Client: A histidine on a helix of the target, ribosomal protein S18 acetylase RimI, sits among the heavy-chain loops of my antibody Fv.

The target sequence is: MQNARMQTTNTPRTASAADAAPISRSLARAFHDDPMMRWFFPDDASREESLVRYFTTLFTRQYVRNGVCELTGSAAAFWVPAEARDKAVPDAETVRELQDILGERAGLFGEAVEAAAAQPPREPHWYLAVIGADPAAQGRGQGAALLRSGLAKADAAGMPVRLESSKAANLPFYEHFGFTVGEELRLPGGGPALWSMWREPRPGADV

The starting design, numbered sequentially along each chain, is: VH: QVQLQESGPGLVAPSQSLSITCTVSGFSDDYYKENWVRQPPGKGLEWLGMINDEDNTYYNSALKSRLSISKDNSKSQVFLKMNSLHTDDTARYYCARGLISLMHYWGQGTTVTVSS VL: DIVLTQSPASLSASVGETVTITCRASGNINKHLAWYQQKQGKSPQLLVYYADVLQDGVPSRFSGSGSGTQYSLKINSLQPDDFGSYYCQHYTLGTGTFGGGTKLEIK

Computed backbone of the complex, before any changes:
Amino acid sequence: MQNARMQTTNTPRTASAADAAPISRSLARAFHDDPMMRWFFPDDASREESLVRYFTTLFTRQYVRNGVCELTGSAAAFWVPAEARDKAVPDAETVRELQDILGERAGLFGEAVEAAAAQPPREPHWYLAVIGADPAAQGRGQGAALLRSGLAKADAAGMPVRLESSKAANLPFYEHFGFTVGEELRLPGGGPALWSMWREPRPGADV
Amino acid sequence: QVQLQESGPGLVAPSQSLSITCTVSGFSDDYYKENWVRQPPGKGLEWLGMINDEDNTYYNSALKSRLSISKDNSKSQVFLKMNSLHTDDTARYYCARGLISLMHYWGQGTTVTVSS
Amino acid sequence: DIVLTQSPASLSASVGETVTITCRASGNINKHLAWYQQKQGKSPQLLVYYADVLQDGVPSRFSGSGSGTQYSLKINSLQPDDFGSYYCQHYTLGTGTFGGGTKLEIK
Repeated sequence: MQNARMQTTNTPRTASAADAAPISRSLARAFHDDPMMRWFFPDDASREESLVRYFTTLFTRQYVRNGVCELTGSAAAFWVPAEARDKAVPDAETVRELQDILGERAGLFGEAVEAAAAQPPREPHWYLAVIGADPAAQGRGQGAALLRSGLAKADAAGMPVRLESSKAANLPFYEHFGFTVGEELRLPGGGPALWSMWREPRPGADV
Repeated sequence: QVQLQESGPGLVAPSQSLSITCTVSGFSDDYYKENWVRQPPGKGLEWLGMINDEDNTYYNSALKSRLSISKDNSKSQVFLKMNSLHTDDTARYYCARGLISLMHYWGQGTTVTVSS
Repeated sequence: DIVLTQSPASLSASVGETVTITCRASGNINKHLAWYQQKQGKSPQLLVYYADVLQDGVPSRFSGSGSGTQYSLKINSLQPDDFGSYYCQHYTLGTGTFGGGTKLEIK
């Protein structure tokens, strides 16, 4: 038995629709204790099930066809390239499904989405919509591998990158990769903070 | 269990060079930065510099002309060299590790006395 | 280069009191301000980063605040174990400047 070959690789691959169940399960676990997700899904007993439905809806209805989705091990990332911005907007059926999943919090969620949409950067950019790793796999470099993979693609396209961090502990991690902390957004109804972050492209090869 | 351990000369004469080794164990992530900090007796902390995972170095601008930081990844070691020592360089020298210059892990430090 | 001015240089307080230590930056550092505690004879330990975020394992009686150029560390219900020195730090990709420190003595 070769123990080194039994370990999870950190080589991201493109996700397909067949990956929906494992991706959604990993992301539900990754976000279970996230302050933003606790705010939108406050009931501890149902939160994991609601998050599985939430991430399944986002992946299958919004990002798998209209974005760049990658996974490695028990981690996944959903990217929106600059040219996909208009196509990655959720359609009416997707919005209805999300409202059903969110229940009483659907109004607060809609307000948060609307507030974020009112602050678009003026220039074309990639957007990191979702990134997460199962807590059992965290500290194994899976999140960093996914981030490096997507950032390399954005850099090859000469594009800046935007994200909103839902965890203060992740700010230094993103800053390591060249993101600058921008505006702090407070979720409606006295909710927790989100931090907008921006990264300028890095040249692939300088002369 | 991340551990950092400094090893240095103890006593060094003025005008000579100081060399300190930091040995890092129990750590697998390659994007953490290695920092050097010193503390003269009875005084505060002074950041000296850092080296990243791409071997880029950054130094305290007041000391830059005398400092050199390098590493040997095969031995999990980071090195601090300081030239042209003066008695004011007497201090406890720490290595520390974290994300950018935010230092989550610290060694116990090693004292260097600069005296003739 | 950013200069951090920390005050007071020393402070005496009784167990159970609330104390506040301040740190002023010479320019806007956009909340990239950390606080460290150093107990006598020990290495520094990270308490707070990003001005107001507690490091894991730090008691909630510690809190940071501030923005722009003005920052503070507050310790509620001071305990005997809180004795020591406190340092603010501006952290970046290329620098890690410390303030001058505050020695907290418990009476």

Consultant: That histidine is H176, with P172 and E175 on the same helix. The structures and binding effects here all come from evaluating computer-modelled interfaces, not from measurement.

Client: The first step swaps heavy-chain N to D at position 56, in CDR-H2, where the asparagine has no steady target contact. What happens?

Consultant: The modelled interface deteriorates, and the binder's placement becomes uncertain. The contacts don't explain why.

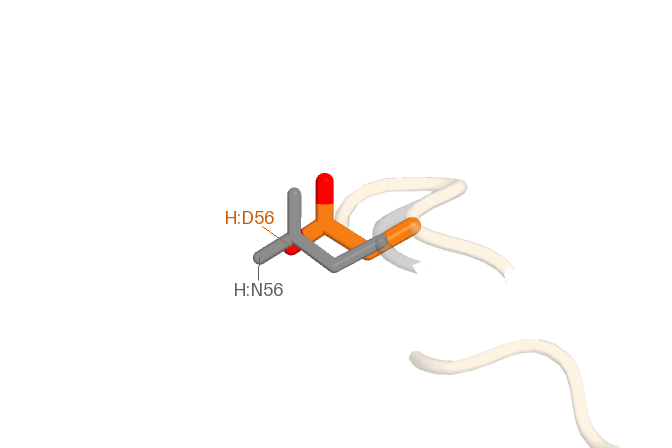
Heavy-chain N to D at position 56, old side chain gray and new orange, with no target residue (blue in these close-ups) near enough to draw. In every panel, a dashed line is a polar contact in that particular model; only those that persist from model to model count as bonds in the text.

Client: What about heavy-chain I to T at position 100? This CDR-H3 isoleucine rests against the target's E175 and H176.

Consultant: Predicted binding is much weaker, with no reliable pose. Threonine is smaller and more polar, so it probably covers that stretch of helix less well.

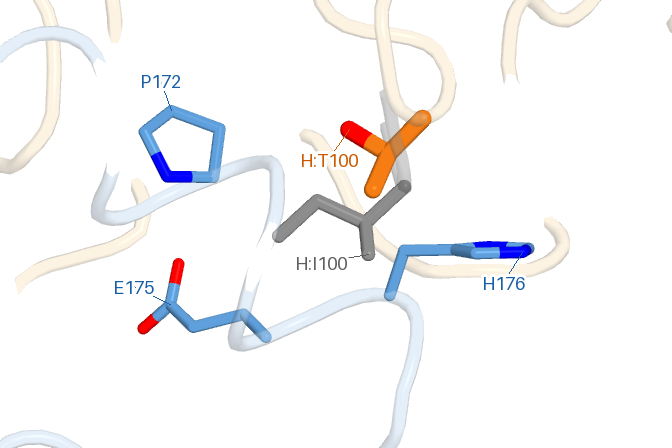
Heavy-chain I to T at position 100, with target P172, E175 and H176.

Client: Light-chain Y50, in CDR-L2, lies against target L171, V181 and W195. Suppose we swap Y to A at position 50.

Consultant: That is expected to reduce affinity greatly. No convincing pose emerges, presumably because a methyl group cannot replace a ring on that hydrophobic patch.

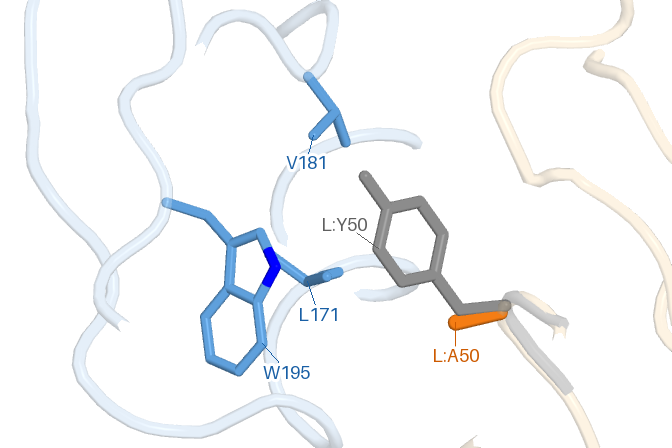
Light-chain Y to A at position 50, laid onto the earlier pose, with target L171, V181 and W195.

Client: And light-chain L to P at position 93? The CDR-L3 leucine only grazes target E175 and H176.

Consultant: The modelled interface improves greatly, making this the running best. Proline just brushes E175, while heavy-chain I100 gains contact with target P172 and heavy-chain L102 loses it. Proline restricts the backbone, so it may help by shaping the loop.

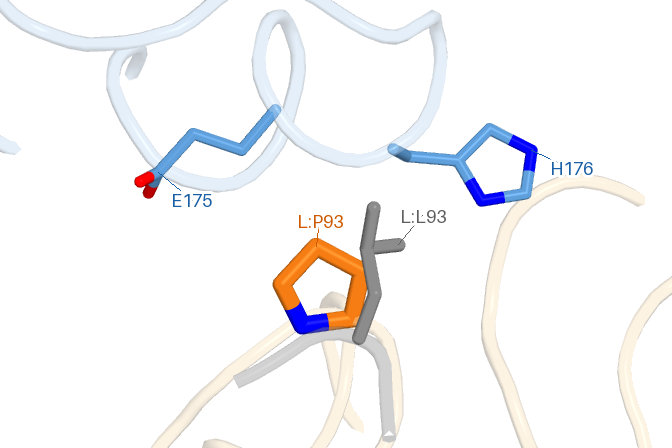
Light-chain L to P at position 93, with target E175 and H176.

Client: In the same loop, take light-chain T to S at position 95, where threonine has no lasting hold on the target.

Consultant: Predicted binding is essentially unchanged, and the running best stays. Serine makes no steady contact either, so the lost methyl seems unimportant.

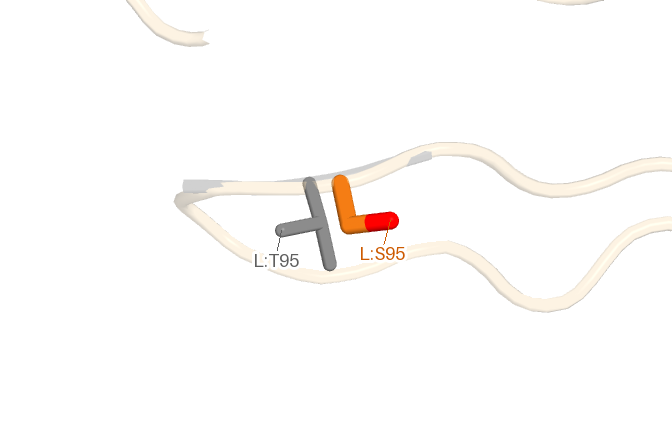
Light-chain T to S at position 95, with no target residue near enough to draw.

Client: Light-chain H32, in CDR-L1, hydrogen-bonds to target E175 and leans on it and V181. How does H to R at position 32 fare?

Consultant: It is a far poorer predicted binder, without a trustworthy pose. Arginine could in principle pair with glutamate, but its long side chain probably fits badly where the compact ring sits.

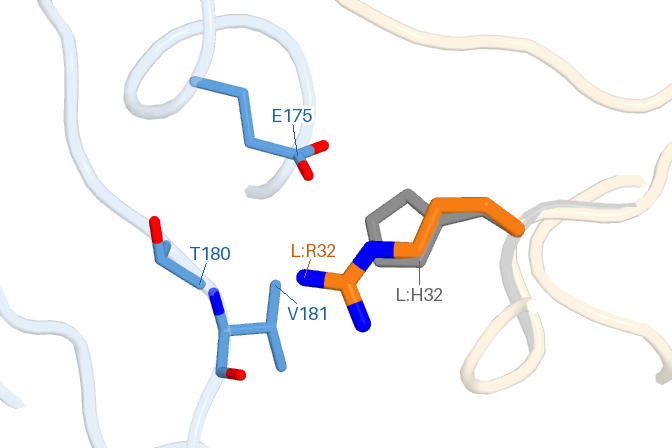
Light-chain H to R at position 32, laid onto the earlier pose, with target E175, T180 and V181.

Client: What of heavy-chain S to R at position 28? That CDR-H1 serine skims target G139 and R140.

Consultant: The modelled interface is about the same, so the swap is not kept. The arginine lies near the similarly charged R140, but at this edge it may have room to avoid much repulsion.

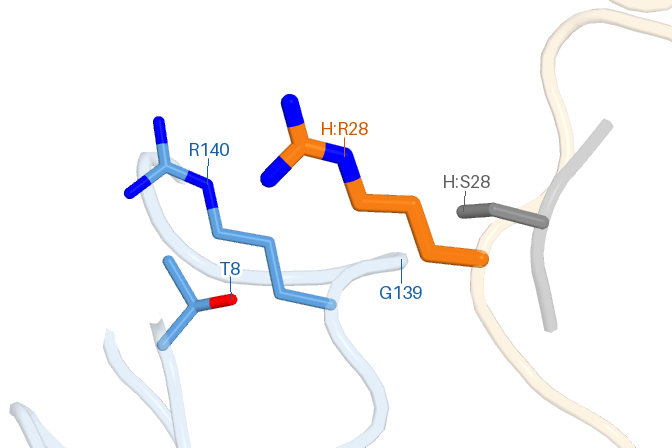
Heavy-chain S to R at position 28, with target T8, G139 and R140.

Client: In the running best, light-chain Y50 contacts target L171 and W195. What does Y to I at position 50 do?

Consultant: It is predicted to weaken binding severely, and the pose is unresolved. With alanine also faring badly, nonpolar character alone seems insufficient; tyrosine's broad ring or its hydroxyl may be needed.

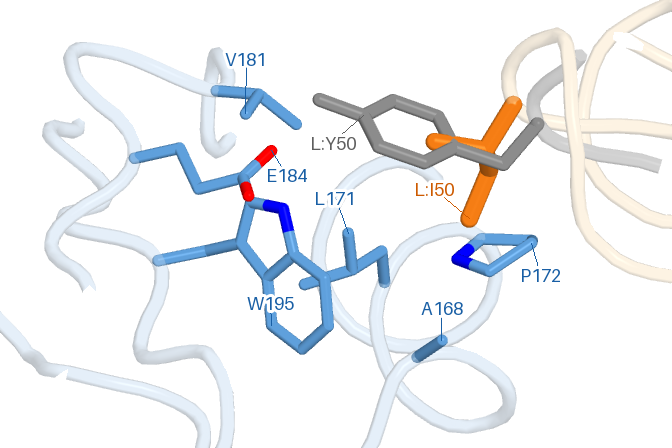
Light-chain Y to I at position 50, with target residues including L171, V181 and W195.

Client: Heavy-chain I100 now touches target P172, E175 and H176. Consider I to R at position 100.

Consultant: The modelled interface deteriorates sharply, leaving no dependable pose. Even with E175 nearby, a long, charged side chain probably suits this close-fitting spot poorly.

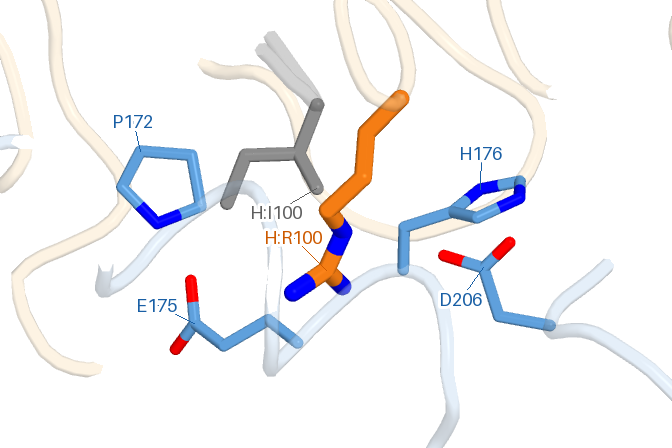
Heavy-chain I to R at position 100, with target P172, E175, H176 and D206.

Client: Light-chain Y49, a framework residue, sits against target A169. What about Y to W at position 49?

Consultant: Predicted binding is weaker. Tryptophan reaches A168, A169 and P172, but heavy-chain I100 loses its contact with P172. The bigger ring may gain its surface at the expense of CDR-H3's fit.

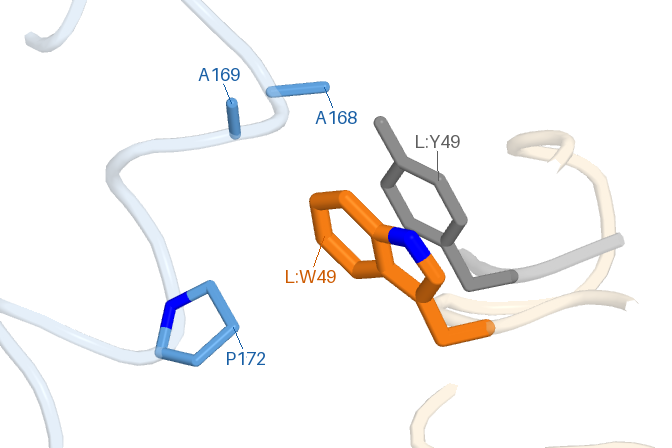
Light-chain Y to W at position 49, with target A168, A169 and P172.

Client: And heavy-chain I to E at position 100, replacing the isoleucine against target P172, E175 and H176?

Consultant: Expect much reduced affinity; the binder finds no clear placement. Glutamate would bring negative charge near E175, though the threonine and arginine results suggest that losing the nonpolar side chain is the shared problem.

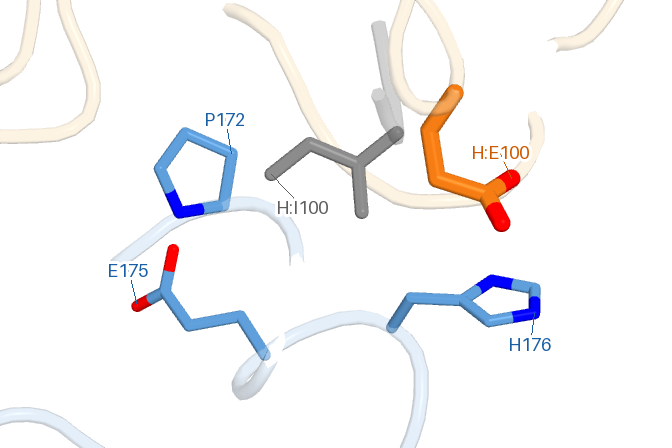
Heavy-chain I to E at position 100, with target P172, E175 and H176.

Client: Heavy-chain K33, in CDR-H1, rests on target H176. How does K to E at position 33 turn out?

Consultant: It is predicted to strengthen binding and joins P93 in the running best. Glutamate keeps the contact and adds a hydrogen bond to H176, plausibly because a carboxylate can accept one from the ring.

The pose also shifts, which may contribute. Heavy-chain L99 reaches H176, heavy-chain L102 regains P172, and light-chain Y49 hydrogen-bonds to the backbone of A169. Meanwhile, light-chain H32 leaves V181 and light-chain Y50 leaves W195.

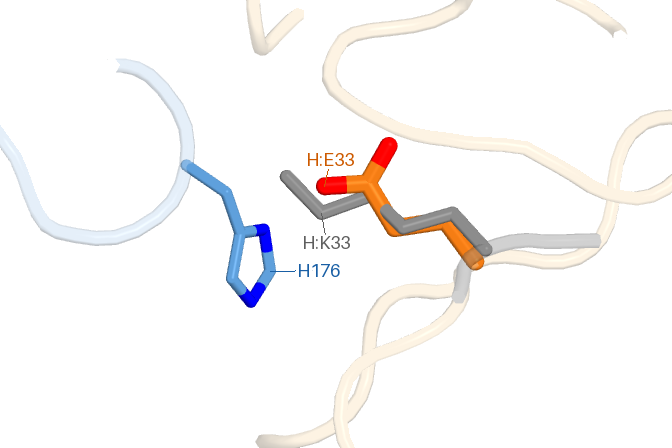
Heavy-chain K to E at position 33, with target H176.

Client: Then heavy-chain H to Y at position 104? This CDR-H3 histidine has no consistent target contact.

Consultant: This is a better predicted binder and becomes the running best. Tyrosine touches target P172 only lightly, which hardly explains the gain; it might also support the loop.

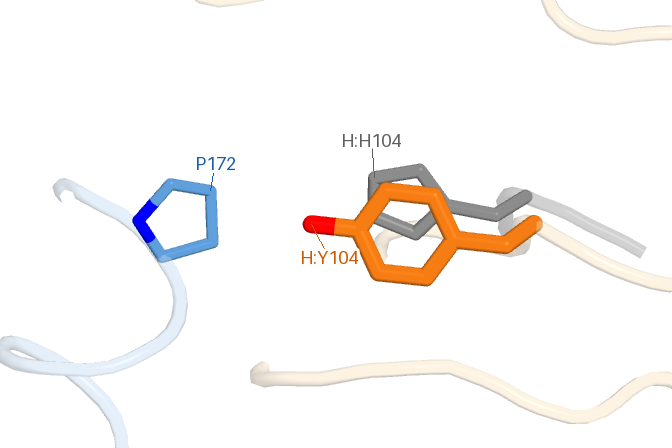
Heavy-chain H to Y at position 104, with target P172.

Client: Heavy-chain I100 still lies against target P172, E175 and H176. What about I to M at position 100?

Consultant: The modelled interface deteriorates, so isoleucine stays. Methionine holds E175 but loses P172 and H176. Being nonpolar may preserve a pose, while its flexible, unbranched chain seems to fill the space less well.

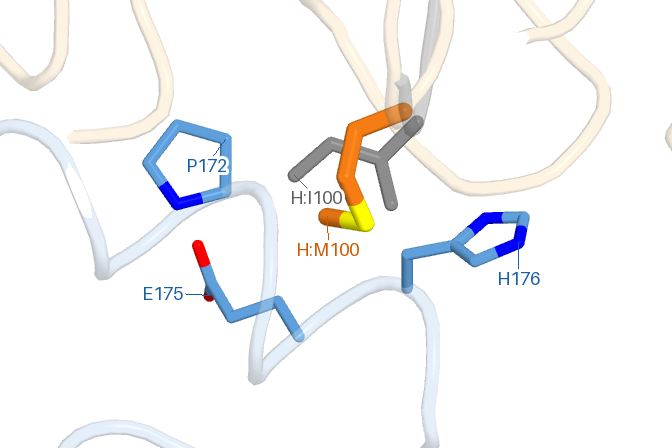
Heavy-chain I to M at position 100, with target P172, E175 and H176.

Client: Which design is best overall?

Consultant: The one carrying light-chain L to P at position 93, heavy-chain K to E at position 33 and heavy-chain H to Y at position 104. Its predicted binding is far stronger than the starting design's, and its modelled interface is confident.

Its sequence is: VH: QVQLQESGPGLVAPSQSLSITCTVSGFSDDYYEENWVRQPPGKGLEWLGMINDEDNTYYNSALKSRLSISKDNSKSQVFLKMNSLHTDDTARYYCARGLISLMYYWGQGTTVTVSS VL: DIVLTQSPASLSASVGETVTITCRASGNINKHLAWYQQKQGKSPQLLVYYADVLQDGVPSRFSGSGSGTQYSLKINSLQPDDFGSYYCQHYTPGTGTFGGGTKLEIK

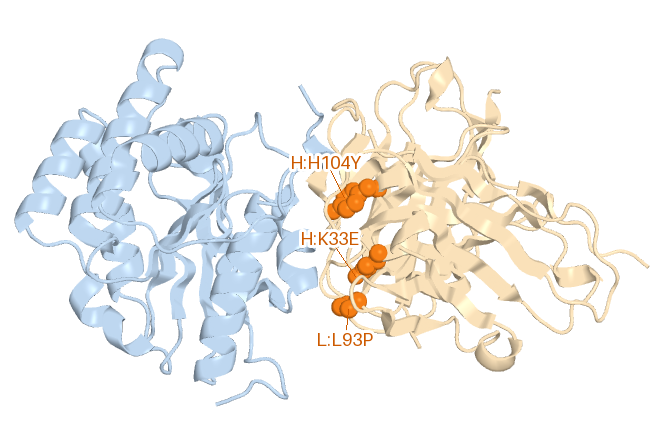
The final complex, with the target pale blue, the binder pale orange and side chains that differ from the start as orange spheres.

Client: So what does this target want from a binder?

Consultant: The predictions favor a close fit along the target helix bearing P172, E175 and H176. On the heavy chain, that means branched, nonpolar I100, flanked by L99 and L102, and a hydrogen-bond acceptor at position 33 for H176. Heavy-chain Y31 covers target A144, F173 and F177, while acidic heavy-chain D30 and D53 pair with R148 and E54 with R202, though no step tests these.

On the light chain, they favor compact H32 bonding to E175, Y49 against A168, A169 and P172, and Y50 against L171. Light-chain P93 and heavy-chain Y104 help despite little direct contact.

They disfavor polar, charged or unbranched replacements for heavy-chain I100, aspartate at heavy-chain 56, arginine at light-chain 32, tryptophan at light-chain 49 and smaller aliphatic residues at light-chain 50.